Student: A tryptophan sits on a helix of my target, a DUF1488 domain-containing protein from Leminorella, beside glutamates and a neighbouring strand. The binder is an antibody Fv.

Target: MNQAILFSEGERWDENYSGVYVVAFVSGFQINCCVTRRFLMQRFADAGDPESCLSLFKRHRWDLEEELVARIEDQDFNADGWIVI

Starting binder: VH: QVQLVQSGAEVKKPGSSVKVSCKASGGFYSLSIVSWVRQAPGQGLEWMGGIIVEDGTTNYAQKFQGRVTITADESTSTAYMELSSLRSEDTAVYYCARAAFVYNLGTGGRFLVLDIWGQGTTVTVSS VL: QSALTQPASVSASPGQSITISCTGTSSDGRLISYISWYQQHPGKAPKLLIFDVSNRLSGVSHRFSGSKSGNTASLTISGLQAEDEADYYCSSQASLNSFVFGTGTKVTVL

Modelled complex:
């Protein structure tokens, strides 16, 4: 079947996973995704507070979305059913 | 949720210009890639042009090349579309919309859709 | 002239099914490979319904389905309801940050 992913523009800080939350729309359901502060700090060397992490996500959105797509393809869901990187 | 809020309705005389604004609630980079689409009364949707806000790259439909200018202003988190040399057939509702990538899992390709639209700005050109 | 052609109007009674075609003028079918569909109620901005031919956005009724065959993409609305009365547009990305819209179809619920 033809499957595709569209990410929401409602990204926000998630206190539980300490990262940037975004939703991936897939036909028939949604996938909760988080890009953690740790991942952002390792990739971009200077993420700290929530506002900085959100800014880094917005500036690098498409590369980060590709990372999330790769994890969805690998079915790398955590116990809550989220993709957390 | 990101919202795109456009400037209010305009009434213009032929030969003048109009500049429509489109502000993103989530800040400048929430604009991402902005398209401008117009719709004349009783007519379909017509793509006019767009801008990649990060680097300012623009692309315009051939029909509007030379009359349309699309810009973005980081300090106000706002995209603009200016249409010059207005004529009566430019009477329309003008929409801004932002593009998002869709990732096709089968082919590995990606492409754009217009996932969030502004409320529209009515521009009336009359003598 | 648009590179994506749709019927001007389609009508049916509540509960029936309708199909809206979207045909590319390019012989290689490139424009319809990644078709999306938009719904527009009178006086409102368009909203995305279906992306990449057949993928429904969250919150879109399962009564809406998309498919393609040859150089034609199709949007089907089953169990037609009064609120489905709207204009429908197919669209495709023509190049980076540029778009083509279909000619549009007015759906009337009788």
């Amino acid at each position: 079947m033809n499957q595709a992913i569209l990410f929401s523009e409602g990204e926000r800080w998630d206190e539980n996973y300490s990262g940037v939350y975004v939703v991936a729309f897939v036909s028939g359901f949604q996938i909760n995704c988080c890009v953690t502060r740790r991942f952002l700090m390792q990739r971009f060397a200077d993420a700290g507070d929530p506002e900085s992490c959100l800014s880094l996500f917005k500036r690098h959105r498409w590369d980060l979305e590709e990372e999330l797509v790769a994890r969805i393809e690998d079915q790398d869901f955590n116990a809550d059913g989220w993709i957390v990187i | 949720q990101v919202q795109l809020v456009q400037s209010g309705a305009e009434v213009k005389k032929p030969g003048s210009s109009v500049k429509v604004s489109c502000k993103a609630s989530g800040g400048f980079y929430s604009l991402s890639i902005v398209s401008w689409v117009r719709q004349a009364p009783g007519q379909g949707l017509e793509w006019m042009g767009g801008i990649i806000v990060e680097d300012g790259t623009t692309n315009y439909a051939q029909k509007f090349q030379g009359r349309v200018t699309i810009t973005a202003d980081e300090s106000t988190s706002t995209a603009y579309m200016e249409l010059s040399s207005l004529r009566s057939e430019d009477t329309a509702v003008y929409y801004c919309a932002r593009a998002a990538f869709v990732y096709n899992l089968g082919t590995g390709g990606r492409f754009l859709v217009l996932d969030i639209w502004g409320q529209g700005t009515t521009v009336t050109v009359s003598s | 002239q648009s590179a994506l052609t749709q019927p001007a109007s389609v009508s049916a009674s509540p509960g029936q099914s309708i199909t809206i075609s979207c045909t590319g003028t390019s012989s290689d079918g490139r424009l319809i490979s990644y078709i999306s569909w938009y719904q527009q109620h009178p006086g409102k901005a368009p909203k995305l319904l279906i992306f990449d031919v057949s993928n429904r956005l969250s919150g879109v009724s399962h009564r809406f389905s998309g498919s393609k065959s040859g150089n034609t993409a199709s949007l089907t609305i089953s169990g037609l309801q009064a609120e489905d009365e709207a204009d429908y547009y197919c669209s495709s990305q023509a190049s980076l940050n540029s778009f083509v819209f279909g000619t549009g179809t007015k759906v009337t619920v009788l």

Tutor: That is W62. Target residues take no prefix, while H: and L: mark the heavy and light chains, each numbered sequentially. Every structure and outcome here is computed, not measured. We compare each mutant with the parent, the best design so far.

Student: Will the target be bound less tightly after H:L31K+H:F101R?

Tutor: No, far more tightly, the model predicts, so this becomes the parent. In CDR-H3, arginine keeps phenylalanine's contact with W62 and adds a salt bridge to E66. In CDR-H1, lysine reaches W62, which leucine did not reliably do. Long, positive side chains plausibly suit an aromatic ring near acids, though the changes share the credit.

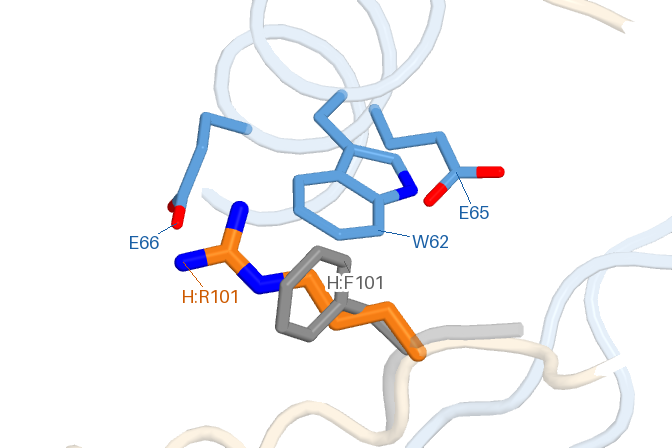
H:F101R beside W62, E65 and E66, with the old side chain gray, the new orange and target residues blue. Each close-up shows one of several predicted models, with close polar atoms joined by dashes; the text counts only contacts that most of the models share.

Student: Does H:L105R+L:R56S favour or disfavour binding?

Tutor: It disfavours predicted binding. Arginine keeps leucine's contacts with Q3, I5 and E73, even adding a hydrogen bond to Q3, while serine preserves the backbone bond to G28. These contacts don't explain the decline.

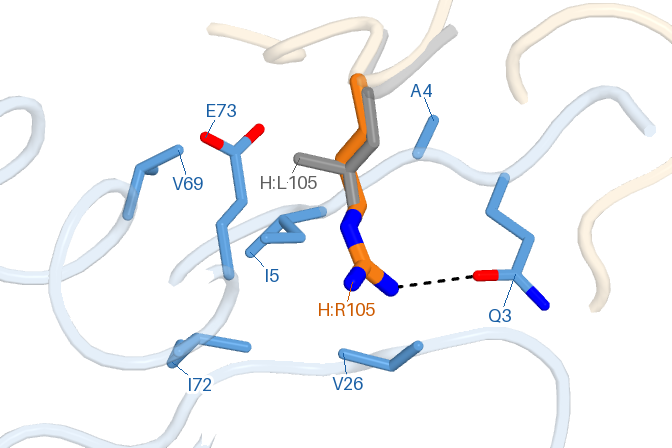
H:L105R near Q3, I5 and E73.

Student: Is H:N104H+H:L112G worth it?

Tutor: Probably not; binding is predicted to fall. Histidine loses asparagine's hydrogen bond to N2 and only grazes Q3 and A4. Glycine gives up leucine's packing against W62. Either loss could matter.

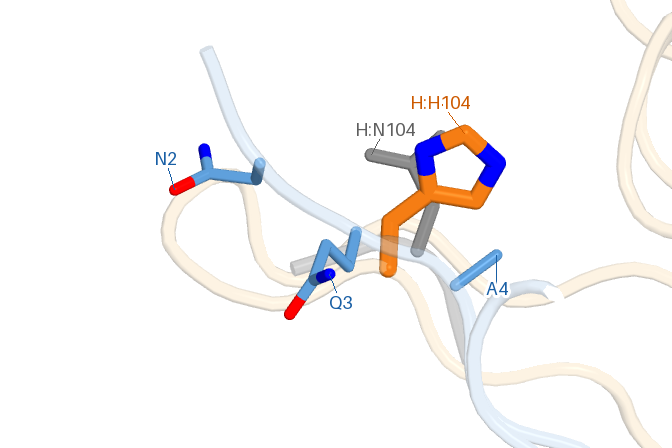
H:N104H beside N2, Q3 and A4.

Student: Would H:R101W+H:R110K help or hurt?

Tutor: Hurt badly, by the prediction. Lysine keeps position 110's salt bridge to E66. Tryptophan still lies against W62 but cannot pair with E66, and H:L112 loses W62. An aromatic ring seems a poor substitute for charge here.

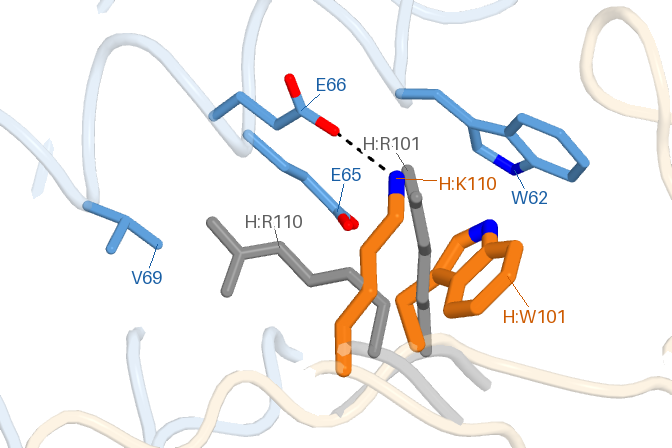
H:R101W+H:R110K near W62, E65, E66 and V69.

Student: Is H:S30T+H:D115H bad news for binding?

Tutor: No, good news: predicted binding rises, and both changes carry forward. Threonine repeats serine's hydrogen bonds to the K58 and R59 backbone. Histidine removes a negative charge near E9 and settles against L6 and F25, which looks the likelier source of the gain.

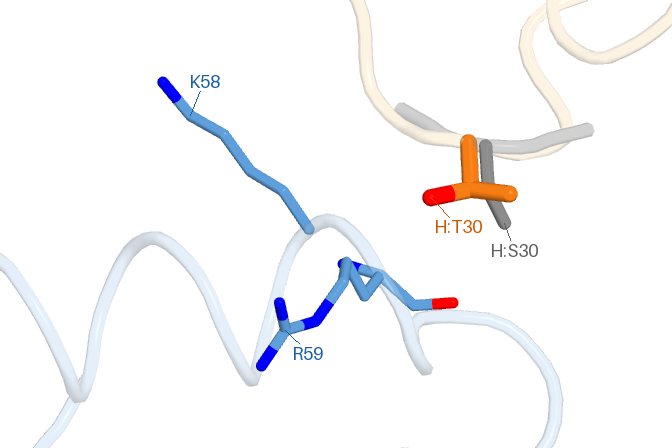
H:S30T beside K58 and R59.

Student: Will H:Y29W+H:T30F loosen the grip?

Tutor: No, the predicted grip is about equal, so the parent stays. Tryptophan lies against K58 and R61 as tyrosine does. Phenylalanine loses threonine's hydrogen bond to R59 but keeps the packing there and the backbone bond to K58. This edge appears to tolerate bulk.

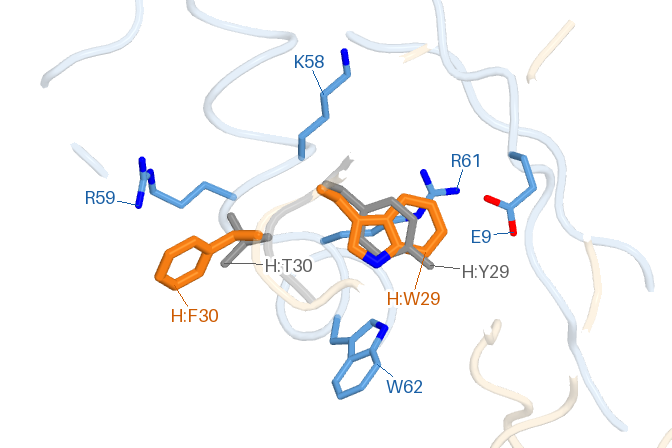
H:Y29W+H:T30F near K58, R59, R61 and W62.

Student: Comment on how H:L105E+H:R110D affects binding.

Tutor: It strongly disfavours binding in the model. Glutamate abandons leucine's contacts with Q3 and I5 and sits near E73, while aspartate turns the E66 salt bridge into a meeting of like charges. Hydrogen bonds to N2 vanish too. This acidic helix probably repels added acids.

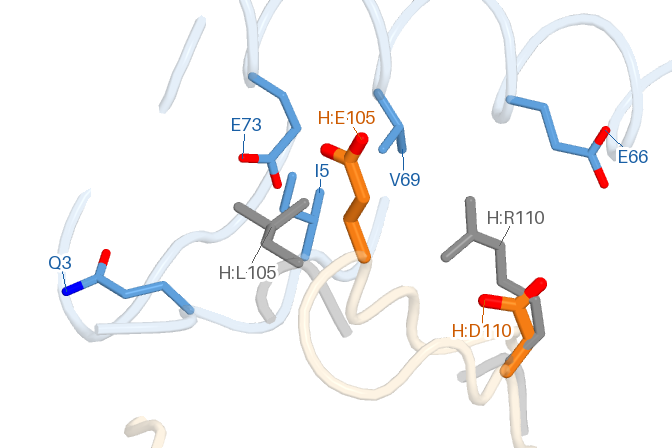
H:L105E+H:R110D near I5, E66 and E73.

Student: I'm thinking about H:R101S+H:Y103M. Worth it?

Tutor: Probably not; a large drop is expected. Serine gains a backbone bond to F7 but gives up W62 and E66. Methionine keeps tyrosine's backbone bond to I5 and its contacts with E66 and V69, yet loses F7 and E65. It has no hydroxyl to offer that glutamate.

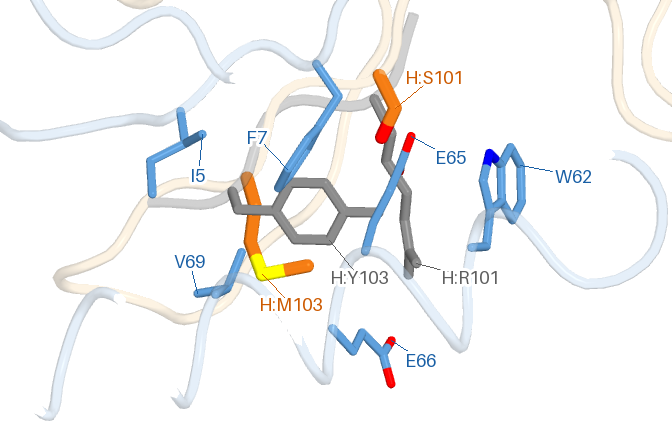
H:R101S+H:Y103M near F7, W62, E65 and E66.

Student: Does H:A99G+H:L105A help or hurt the interaction?

Tutor: It is predicted to hurt. Position 99 only brushes E9 either way. Alanine at 105 keeps the backbone bond to Q3 but no longer packs against Q3 or I5. Lost nonpolar contact may be responsible, or glycine may loosen the loop.

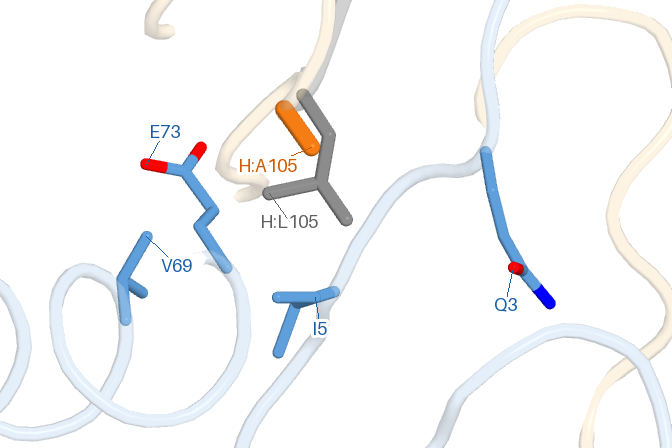
H:L105A near Q3, I5, V69 and E73.

Student: Real talk, is H:K31G+H:R110Y bad news?

Tutor: Yes, modelled binding suffers. Glycine hardly reaches W62, where lysine rests, and tyrosine trades the E66 salt bridge for no lasting contact. H:L112 also leaves W62, although H:Y29 arrives there. The hold on this helix seems weakened.

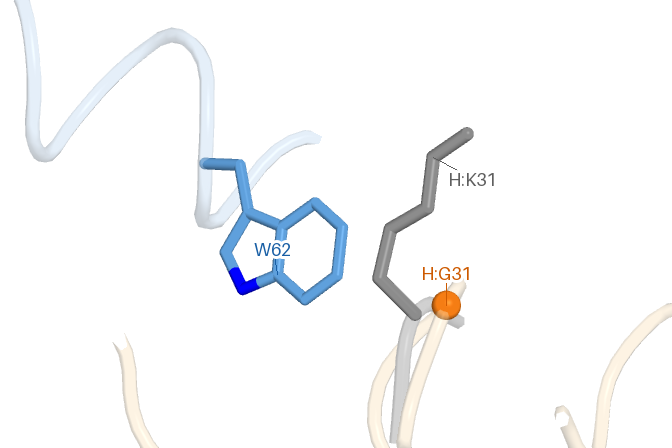
H:K31G beside W62.

Student: Will the target be held less tightly with H:V113Y+L:R56H?

Tutor: Yes, much less tightly, the model says. Valine skims L6, whereas tyrosine finds no stable contact. In CDR-L2, histidine keeps the backbone bond to G28 but loses the one to S27, and L:F51 slips off I5. Tyrosine may disturb the loop, but these small losses hardly explain so large a drop.

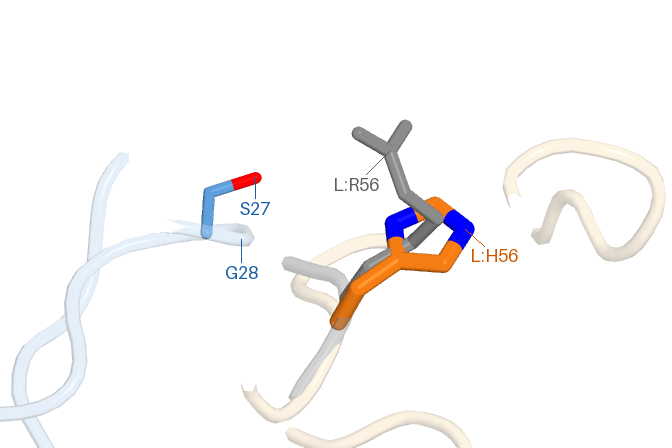
L:R56H beside S27 and G28.

Student: Is binding favoured or disfavoured by H:I116F+L:D52E?

Tutor: Disfavoured, as computed. Phenylalanine touches E9 as isoleucine does. Glutamate keeps aspartate's contact with A4, but the backbone bond to N2 goes. Even with the same charge, a longer side chain may fit less well.

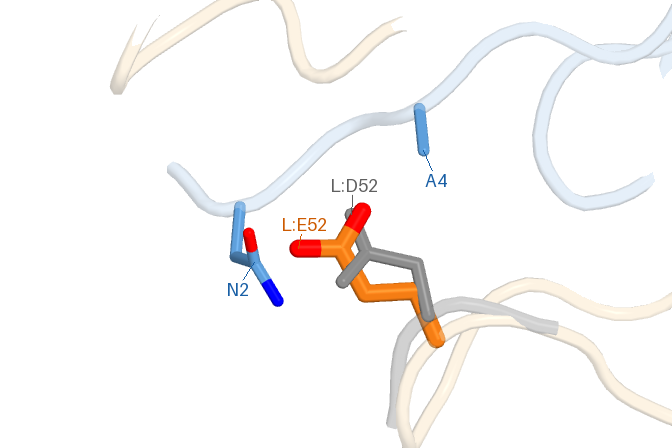
L:D52E beside N2 and A4.

Student: Is H:F111H+L:S58V worth making?

Tutor: Probably, yes. A gain in binding is predicted, making this the parent. Valine exchanges serine's contact and hydrogen bond with Q30 for packing against F29, while keeping F25. L:D52 also gains a hydrogen bond to N2. A nonpolar side chain plausibly suits those rings, though position 111, without steady target contact either way, could contribute indirectly.

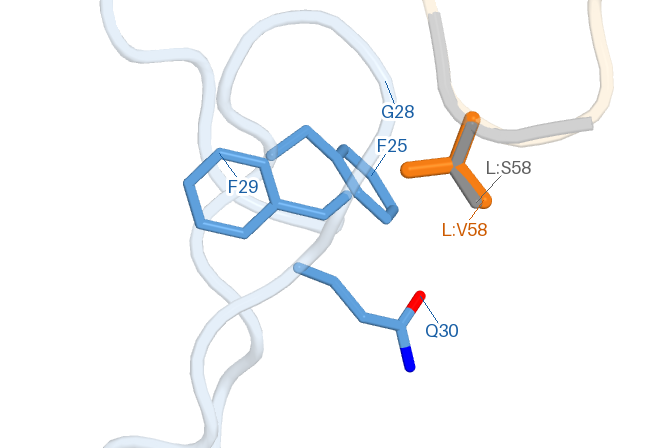
L:S58V near F25, F29 and Q30.

Student: Would H:K31N+H:R110K help or hurt?

Tutor: Neither, really, in the prediction, so the parent stands. Asparagine still meets W62 and lysine still pairs with E66, although L:D52 loses its new bond. That suggests position 31 needs no charge and 110 accepts either base. It also points to position 101 as the trouble in H:R101W+H:R110K.

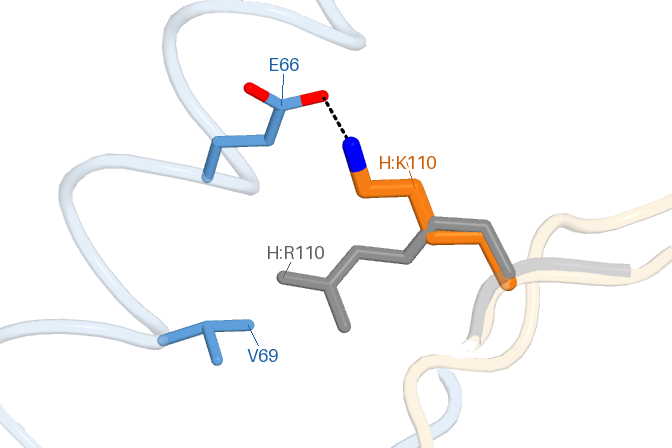
H:R110K beside E66 and V69.

Student: Does H:T30D+H:R101E spell bad news?

Tutor: Yes, predicted binding suffers greatly. Aspartate loses threonine's hydrogen bond to R59. Glutamate still touches W62 but forfeits the E66 salt bridge. Since H:T30F loses that same R59 bond in a neutral mutant, the charge reversal is the stronger suspect.

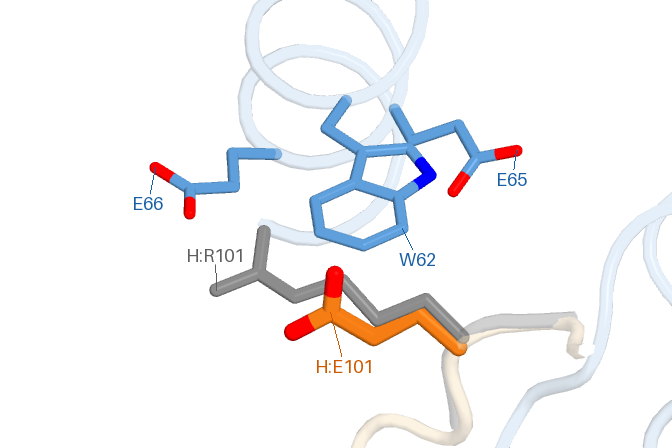
H:R101E beside W62, E65 and E66.

Student: Will binding be weaker after H:G26Y+H:F28W?

Tutor: No, it is expected to be about the same, and neither change is kept. Tyrosine swaps glycine's backbone bond to K58 for contact with G10 and E11, including a hydrogen bond to the E11 backbone. Position 28 just grazes K58 with either ring. Gains and losses may cancel.

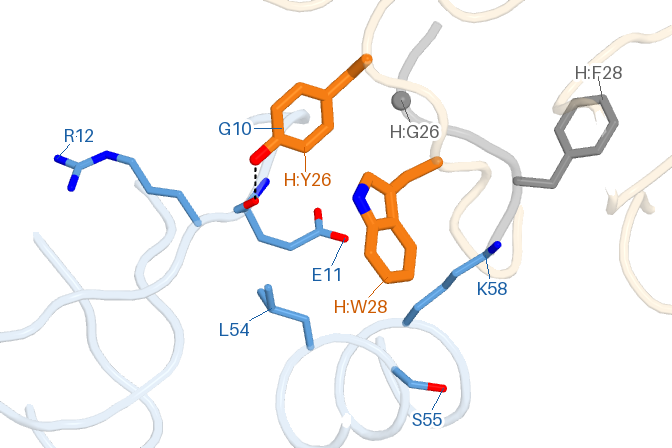
H:G26Y+H:F28W near G10, E11 and K58.

Student: Does H:N104F+H:I116G favour or disfavour binding?

Tutor: It heavily disfavours predicted binding. Phenylalanine rests against A4 but cannot make asparagine's hydrogen bond to N2. Glycine all but leaves E9, and H:V2 loses it too. Backbone bonds from H:T30 to K58 and L:D52 to N2 also disappear, suggesting a wider disturbance.

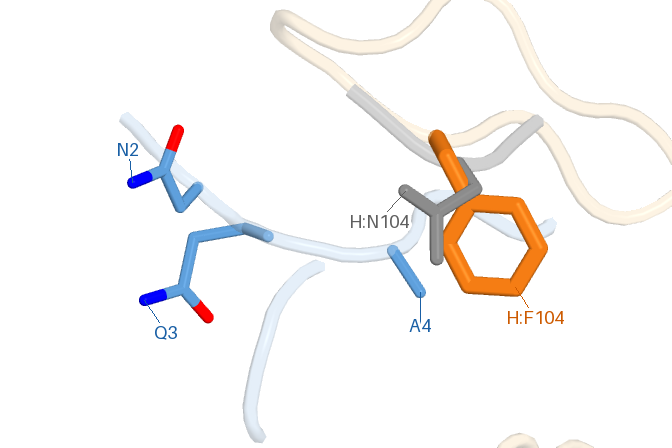
H:N104F beside N2, Q3 and A4.

Student: Which design comes out best?

Tutor: The one carrying H:S30T+H:L31K+H:F101R+H:F111H+H:D115H+L:S58V. It is predicted to bind far better than the start, with a confidently modelled interface.

Final binder: VH: QVQLVQSGAEVKKPGSSVKVSCKASGGFYTKSIVSWVRQAPGQGLEWMGGIIVEDGTTNYAQKFQGRVTITADESTSTAYMELSSLRSEDTAVYYCARAARVYNLGTGGRHLVLHIWGQGTTVTVSS VL: QSALTQPASVSASPGQSITISCTGTSSDGRLISYISWYQQHPGKAPKLLIFDVSNRLVGVSHRFSGSKSGNTASLTISGLQAEDEADYYCSSQASLNSFVFGTGTKVTVL

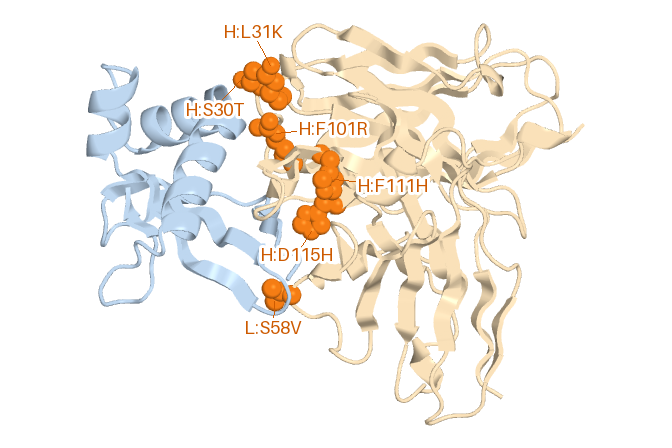
The final complex, with the target pale blue, the binder pale orange and side chains that differ from the start as orange spheres.

Student: So what does this target want?

Tutor: Since the changes come in pairs, single preferences are inferences. At the helix, the predictions favour H:R101 spanning W62 and E66, arginine or lysine at heavy position 110, and side chains at heavy 31 and 112 that reach W62. They favour H:Y103 linking I5 and F7 to E65, with H:N104 and L:D52 bonding to N2.

Nonpolar packing is favoured from H:L105 against I5, H:I116 against E9 and L:V58 against F25 and F29, along with H:H115 by L6. Heavy positions 26 and 28 to 30 tolerate aromatic bulk without apparent reward. The predictions argue against acids facing E9, E66 or E73, against rings at heavy 104 or 113, and against trimming contact residues to glycine or alanine.